User: I have two sequences and want to learn what makes the second a better binder for the first.
Target, a helix-hairpin-helix domain-containing protein from Gammaproteobacteria (possibly one domain of it): MNPASKLGATLAACALLVSSAWAGEPVDINTASTAQLAAALDGIGESKAQAIVDYRDRHGPFRHIDELVKVKGIGLNTVDRNRDAIIIQATGASKAKPKKAET
Starting binder, an 87-residue minibinder: SKYEEEFDGMSDEEQISKGYEYLKIFLKKMKKISEDDDEYDTIISDAEMVRKEFKKWRKNPNLSEKELKKFERYRTFLIIILDEFLP

Predicted structure:
Amino acid sequence: MNPASKLGATLAACALLVSSAWAGEPVDINTASTAQLAAALDGIGESKAQAIVDYRDRHGPFRHIDELVKVKGIGLNTVDRNRDAIIIQATGASKAKPKKAET
Amino acid sequence: SKYEEEFDGMSDEEQISKGYEYLKIFLKKMKKISEDDDEYDTIISDAEMVRKEFKKWRKNPNLSEKELKKFERYRTFLIIILDEFLP
Repeated sequence: MNPASKLGATLAACALLVSSAWAGEPVDINTASTAQLAAALDGIGESKAQAIVDYRDRHGPFRHIDELVKVKGIGLNTVDRNRDAIIIQATGASKAKPKKAET
Repeated sequence: SKYEEEFDGMSDEEQISKGYEYLKIFLKKMKKISEDDDEYDTIISDAEMVRKEFKKWRKNPNLSEKELKKFERYRTFLIIILDEFLP
């Protein structure tokens, strides 16, 4: 018959899936560092990532992903390629932890 | 924005025609501004690409579904640059 079941503890042991956070997760262009932007976005290196940060520091946070076209060196095709990797969080003020009350 | 409101009151064919005219005005202005500054080179290159498509669509405004998606993205780009550079 089928005697192979003697100790089939063939646990489908959990497939421990370890995924790189940056590789699979969208990046928030209003809060990400230059390193995070360059790592997450295709066609955007450190120089273009710095341009994104500089732009939002000068002009305020992006309201729409398509506003990236106003950043030097970032064109429509680059935005389109990365659209699925980009988010803008609705609760941008959530980092209100920096209490000025410094004890 | 005033441009977004203006375009929202137009048919797609009217938006294509008006957008083409706005792109010509934008490019003329930006080429003057950018004589000594390469900050706008990418935006100018994009606007030239977008103007070329609007010119084509103006001649044949029956857009396929794929072209309609491109039109919506190019219109968004146009409104953004008009709000920024031709307020």
Where does the binder sit?

Model: It sits over a hairpin in the target. Target residues Lys72, Gly73, Ile74 and Gly75 form the loop, with Asp66, Glu67, Val69 and Lys70 on the helix before it and Leu76, Asp80 and Arg83 on the helix after. The binder reaches this site with its third and fourth helices and the loop leading into the third. So the surface is mixed: a greasy patch at Val69 and Leu76, with lysines and acids around it. The structures and the outcomes below all come from computation, scored at the interface; none was measured in a laboratory.

User: Start with binder Asp46, on helix 3. It packs against target Gly75 and Leu76, and its side chain hydrogen-bonds to the backbone of Leu76. If the design carried p.Asp46Glu, would it hold the target more firmly?

Model: No, far less firmly, by prediction. The variant has no reliable modelled pose, so its new contacts can't be read. Glutamate keeps the negative charge but is longer, so the likely trouble is size. The starting design remains the current lead.

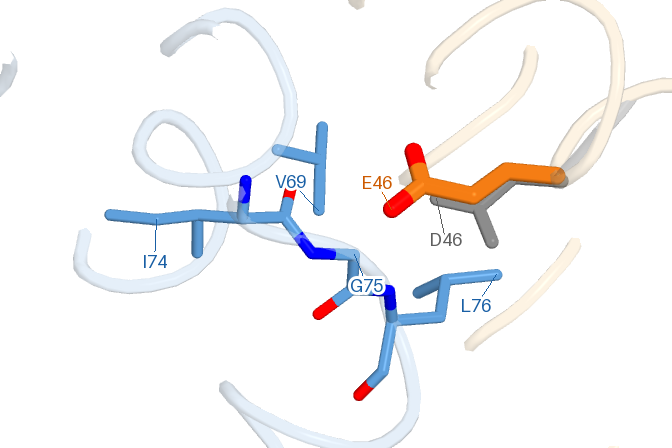
Close-up of p.Asp46Glu, with the variant laid onto the starting design's pose: old side chain gray, new one orange, and target Val69, Ile74, Gly75 and Leu76 blue. Dashes in these pictures mark polar contacts in a single prediction; the text goes by what most predictions agree on, which may be fewer bonds.

User: Next, binder Glu39, in the loop before helix 3, which rests against target Lys72. Does p.Glu39Lys damage the interface?

Model: No, predicted binding holds at about the same level. Lys39 keeps only a faint touch on target Lys72, as two positive charges would suggest, while binder Arg73 gains packing against target Asp80. The original contact at 39 seems to contribute little. With no gain to carry forward, the current lead keeps Glu39.

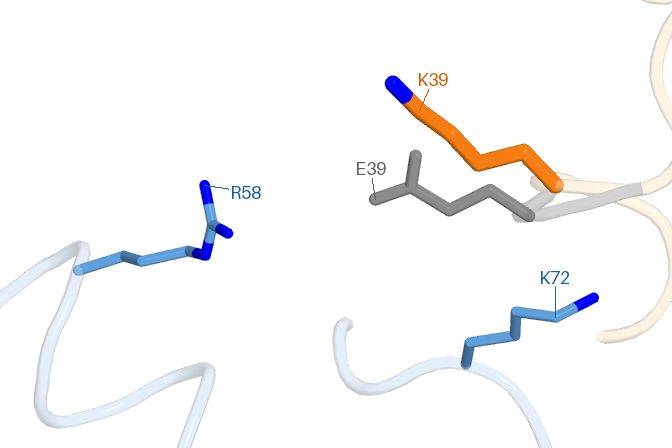
Close-up of p.Glu39Lys, with target Arg58 and Lys72 drawn.

User: Now a trial with two changes: p.Asp46Ser and p.Tyr74Leu. Asp46 has the contacts you described, and Tyr74, on helix 4, packs against target Leu76. What happens to binding?

Model: It is heavily eroded, according to the model. No dependable pose emerges, so neither new residue's contacts can be described. Serine is shorter than aspartate and uncharged, and leucine lacks tyrosine's ring; either loss could matter, and this trial can't separate them. The current lead is unchanged.

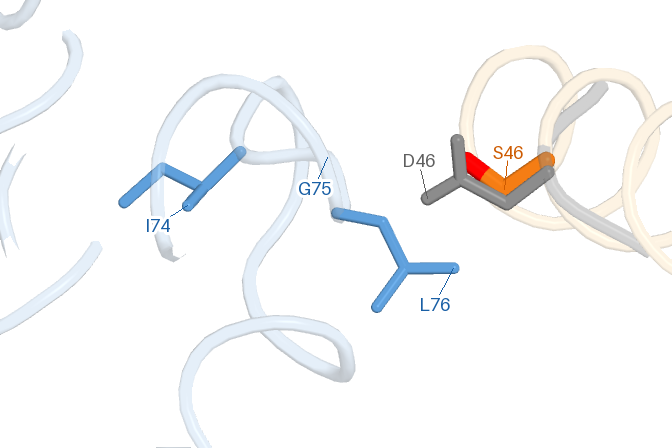
Close-up of p.Asp46Ser, with the variant laid onto the starting design's pose and target Ile74, Gly75 and Leu76 drawn.

User: Binder Ile43, on helix 3, only grazes target Val69. Would p.Ile43Met make the binder grip more firmly?

Model: Yes, more firmly, by prediction. Met43 packs against target Lys70. Methionine is long and flexible, so it can probably lie along the greasy part of the lysine side chain. This change is carried forward, and the current lead now has Met43.

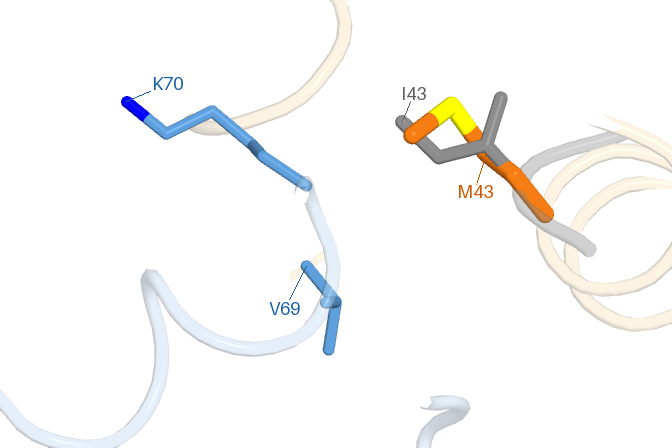
Close-up of p.Ile43Met, with target Val69 and Lys70 drawn.

User: On that lead, take p.Asp46Leu together with p.Thr76Tyr. Thr76, on helix 4, packs against target Asp66, and Asp46 still bonds to the backbone of Leu76. Is the interface harmed?

Model: Yes, predicted binding suffers badly. Again the pose can't be trusted, so there are no new contacts to report. Leucine can't make the hydrogen bond that Asp46's side chain makes, which is a plausible cause, but the much bulkier Tyr76 may share the blame. The current lead stays as it was.

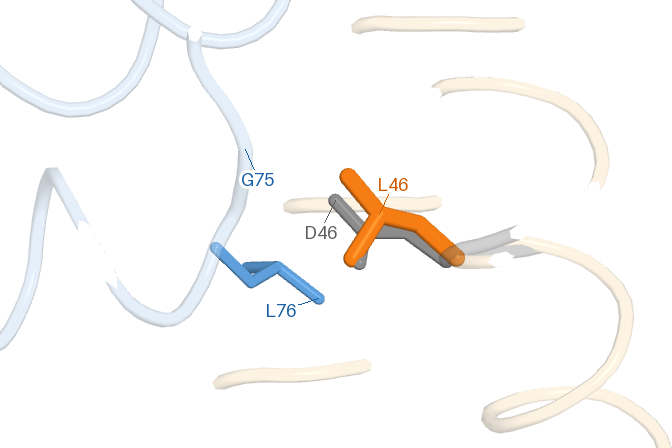
Close-up of p.Asp46Leu, with the variant laid onto the earlier design's pose and target Gly75 and Leu76 drawn.

User: Binder Met49, further along helix 3, has a light contact with target Leu76. Briefly, how does p.Met49Leu change binding?

Model: It leaves predicted binding about as it was. Leu49 has no lasting contact with the target. Since Met49's touch was already slight, there was probably little to lose. The current lead keeps Met49.

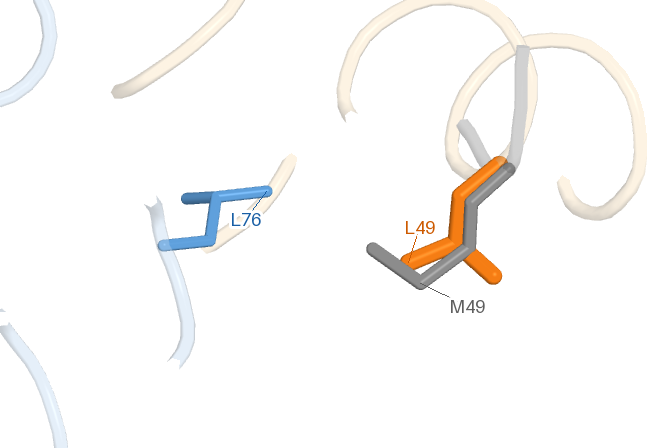
Close-up of p.Met49Leu, with target Leu76 drawn.

User: Another pair: p.Asp38Glu and p.Met43Glu. Asp38, in the loop before helix 3, forms a salt bridge with target Lys72, and Met43 packs against target Lys70. Would the binder hold on better with both?

Model: No, much less firmly, by prediction. The model settles on no reliable pose. Simple charge doesn't explain this, since both glutamates could in principle attract a nearby lysine, and the trial can't say which change does the harm. Neither is kept in the current lead.

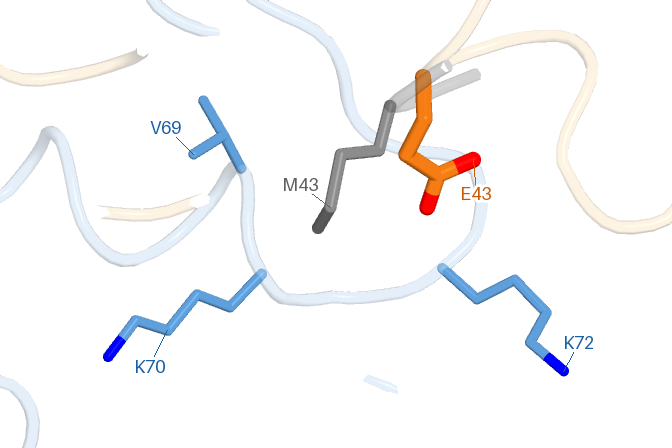
Close-up of p.Met43Glu, with target Val69, Lys70 and Lys72 drawn.

User: What about p.Asp38Ser with p.Ile80Leu? Asp38 has its salt bridge to target Lys72, and Ile80, on helix 4, packs against target Asp66, Glu67 and Lys70. Does this pair damage the interface?

Model: Yes, binding is predicted to weaken. Leu80 packs against the same three target residues, but Ser38 has no steady contact, and binder Glu84 loses its packing and salt bridge with target Lys70. The loss of two charge pairings fits the result, though the two changes can't be judged separately. The current lead is unaltered.

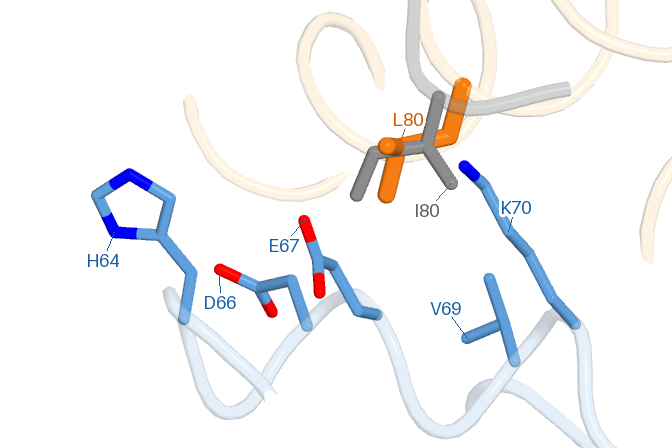
Close-up of p.Ile80Leu, with target His64, Asp66, Glu67, Val69 and Lys70 drawn.

User: Binder Phe77, on helix 4, packs against target Val69 and Leu76. What does p.Phe77Asn do, in short?

Model: It severely erodes predicted binding. There is no trustworthy pose from which to read Asn77's contacts. The likely reason is that a small polar side chain replaces a large greasy ring facing two greasy target residues. Phe77 stays in the current lead.

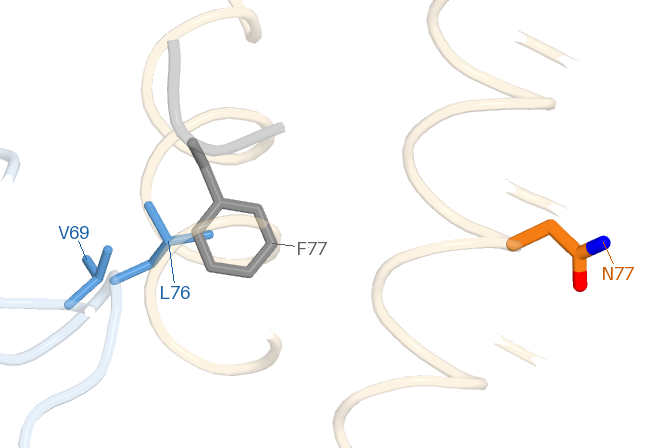
Close-up of p.Phe77Asn, with the variant laid onto the earlier design's pose and target Val69 and Leu76 drawn.

User: Back to Met43, which packs against target Lys70. Would p.Met43Gln give a firmer hold?

Model: No, a weaker one, by prediction. The Gln43 side chain hydrogen-bonds to the backbone of target Val69 and Val71, yet binder Asp38 loses its salt bridge with target Lys72. The new polar contacts apparently don't repay what is lost. Met43 remains in the current lead.

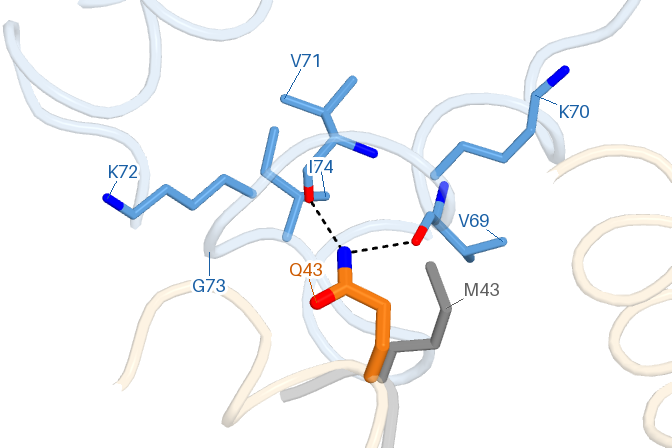
Close-up of p.Met43Gln, with target Val69 through Ile74 drawn.

User: Consider two changes away from the contacts: p.Glu4Ala on helix 1 and p.Asp37Asn in the loop before helix 3. Neither original residue has a steady contact with the target. Would they harm the interface?

Model: No, they are predicted to improve binding. Ala4 and Asn37 have no steady target contact either, so the contacts don't explain the gain, and it can't be assigned to one change or the other. Both are carried into the current lead.

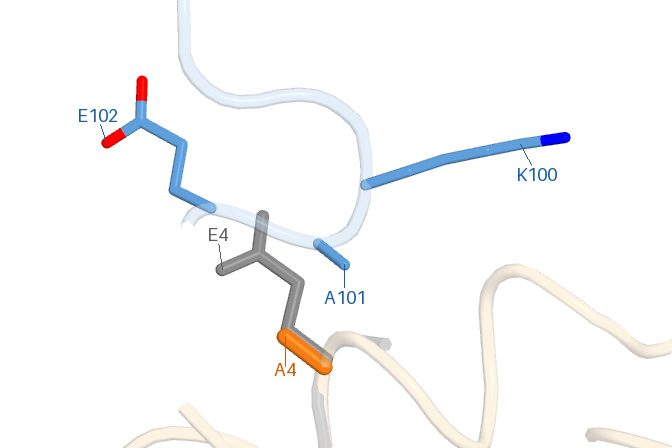
Close-up of p.Glu4Ala, with the old binder laid onto the new pose and target Lys100, Ala101 and Glu102 drawn.

User: Binder Glu84, near the end of helix 4, packs against target Lys70 and forms a salt bridge with it. How does p.Glu84Ile affect binding?

Model: It greatly weakens it, in the prediction. The modelled pose is unreliable, so Ile84's contacts are unknown. Isoleucine has no charge with which to pair Lys70, which probably accounts for at least part of the drop. Glu84 stays in the current lead.

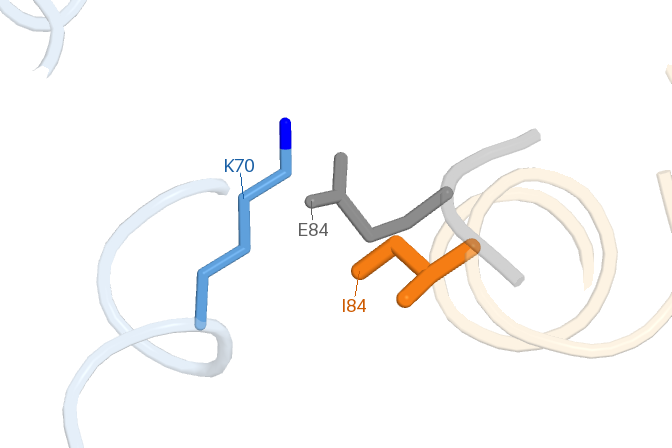
Close-up of p.Glu84Ile, with target Lys70 drawn.

User: In the present lead's model, Met43 touches target Val69 and Lys70 only lightly. Would p.Met43Val tighten the hold?

Model: No, the hold is predicted to be far looser. Val43 still grazes target Val69 but no longer reaches Lys70, while binder Thr42 gains packing against target Ile74. Valine's shorter side chain may explain the lost touch, but such small shifts don't account for so large a fall. The current lead keeps Met43.

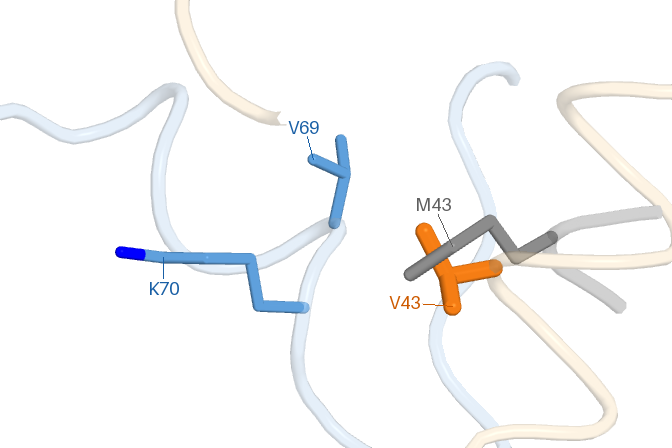
Close-up of p.Met43Val, with target Val69 and Lys70 drawn.

User: Now p.Phe77Tyr with p.Glu84Gln. Phe77 packs against target Val69 and Leu76; Glu84 has its packing and salt bridge with target Lys70. Is this pair harmful?

Model: Yes, predicted binding drops sharply. Tyr77 packs against the same two residues, and Gln84 still packs against and hydrogen-bonds to Lys70, but the salt bridge is gone. Losing that charge is one possible cause; the added hydroxyl at 77 is another. This trial can't decide between them, and the current lead stands.

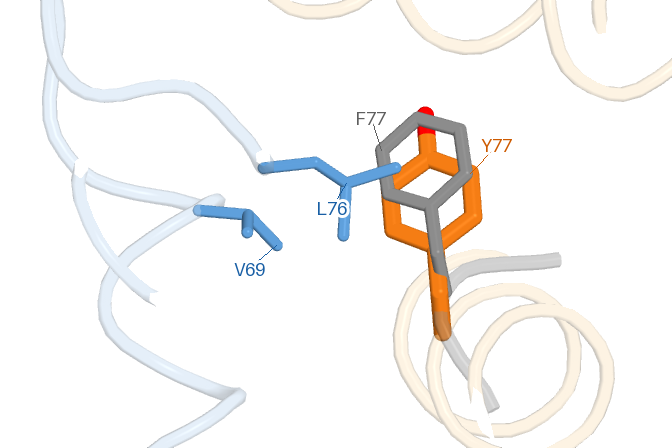
Close-up of p.Phe77Tyr, with target Val69 and Leu76 drawn.

User: Next, p.Gly9Lys with p.Arg73Tyr. Gly9, on helix 1, has no steady target contact. Arg73, on helix 4, forms salt bridges with target Asp66 and Asp80 but also packs against Arg83, a like charge. What is the effect, briefly?

Model: The pair boosts predicted binding. Tyr73's side chain hydrogen-bonds to the backbone of target Leu76, and it packs against Leu76 and Asp80. Lys9 still has no steady contact. Trading a charge crowded by Arg83 for an aromatic ring near Leu76 is a reasonable explanation, but Lys9's share is unknown. Both changes join the current lead.

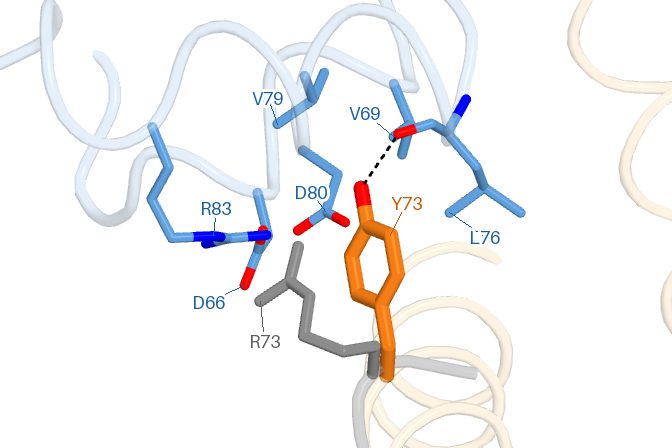
Close-up of p.Arg73Tyr, with target Asp66, Val69, Leu76, Val79, Asp80 and Arg83 drawn.

User: On this lead, try p.Phe77Tyr alone, with Phe77 still packed against target Val69 and Leu76. Would that hold more firmly?

Model: No, far less firmly, by prediction, and without a dependable pose to show Tyr77's contacts. The change is harmful here with Glu84 intact. The likely reason is the polar hydroxyl, which suits a greasy patch poorly. Phe77 stays.

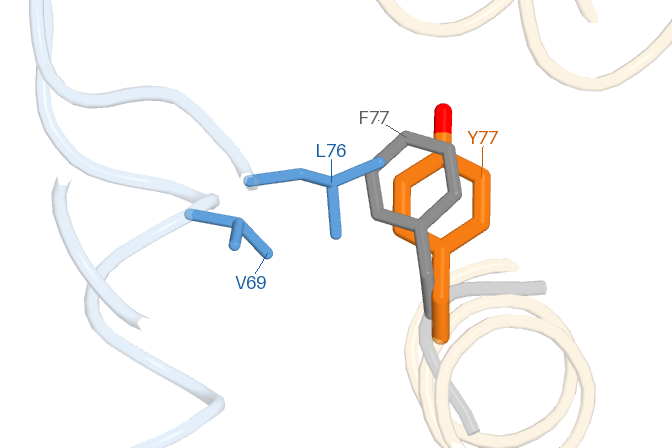
Close-up of p.Phe77Tyr, with the variant laid onto the earlier design's pose and target Val69 and Leu76 drawn.

User: Which design comes out best overall?

Model: The lead carrying p.Glu4Ala, p.Gly9Lys, p.Asp37Asn, p.Ile43Met and p.Arg73Tyr. It is predicted to bind far better than the starting design, with a confident modelled interface.
Best design: SKYAEEFDKMSDEEQISKGYEYLKIFLKKMKKISEDNDEYDTMISDAEMVRKEFKKWRKNPNLSEKELKKFEYYRTFLIIILDEFLP

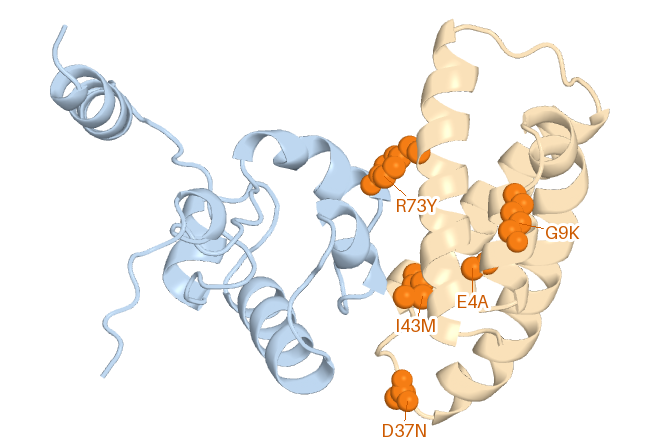
The whole final complex, target pale blue and binder pale orange, with the side chains that differ from the start shown as orange spheres.

User: So what does this target want from a binder?

Model: The predictions favor a greasy center held in place by well-placed charges. At 77, facing target Val69 and Leu76, they favor phenylalanine; asparagine and tyrosine each fell far behind on their own. At 43, beside Lys70, they favor methionine over isoleucine, glutamine and valine. At 46, aspartate bonds to the backbone of Leu76, and even glutamate was a heavy loss; serine and leucine failed too, though only alongside other changes.

For the lysines, keep acids: Glu84 for Lys70 and Asp38 for Lys72. Isoleucine at 84 did badly alone, while the evidence at 38 comes only from paired changes. At 73, tyrosine looks better than arginine, with the caveat that it arrived together with Lys9. Tyr74, Thr76 and Ile80 make contacts worth keeping, but none was tested by itself.

Positions 39 and 49 look tolerant, at least to the lysine and leucine tried there. The things to avoid are polar groups against Val69 and Leu76, loss of the acid facing Lys70, and resizing Asp46. Changes away from the contacts can matter as well: Ala4 and Asn37 came with a predicted gain that the contacts don't explain.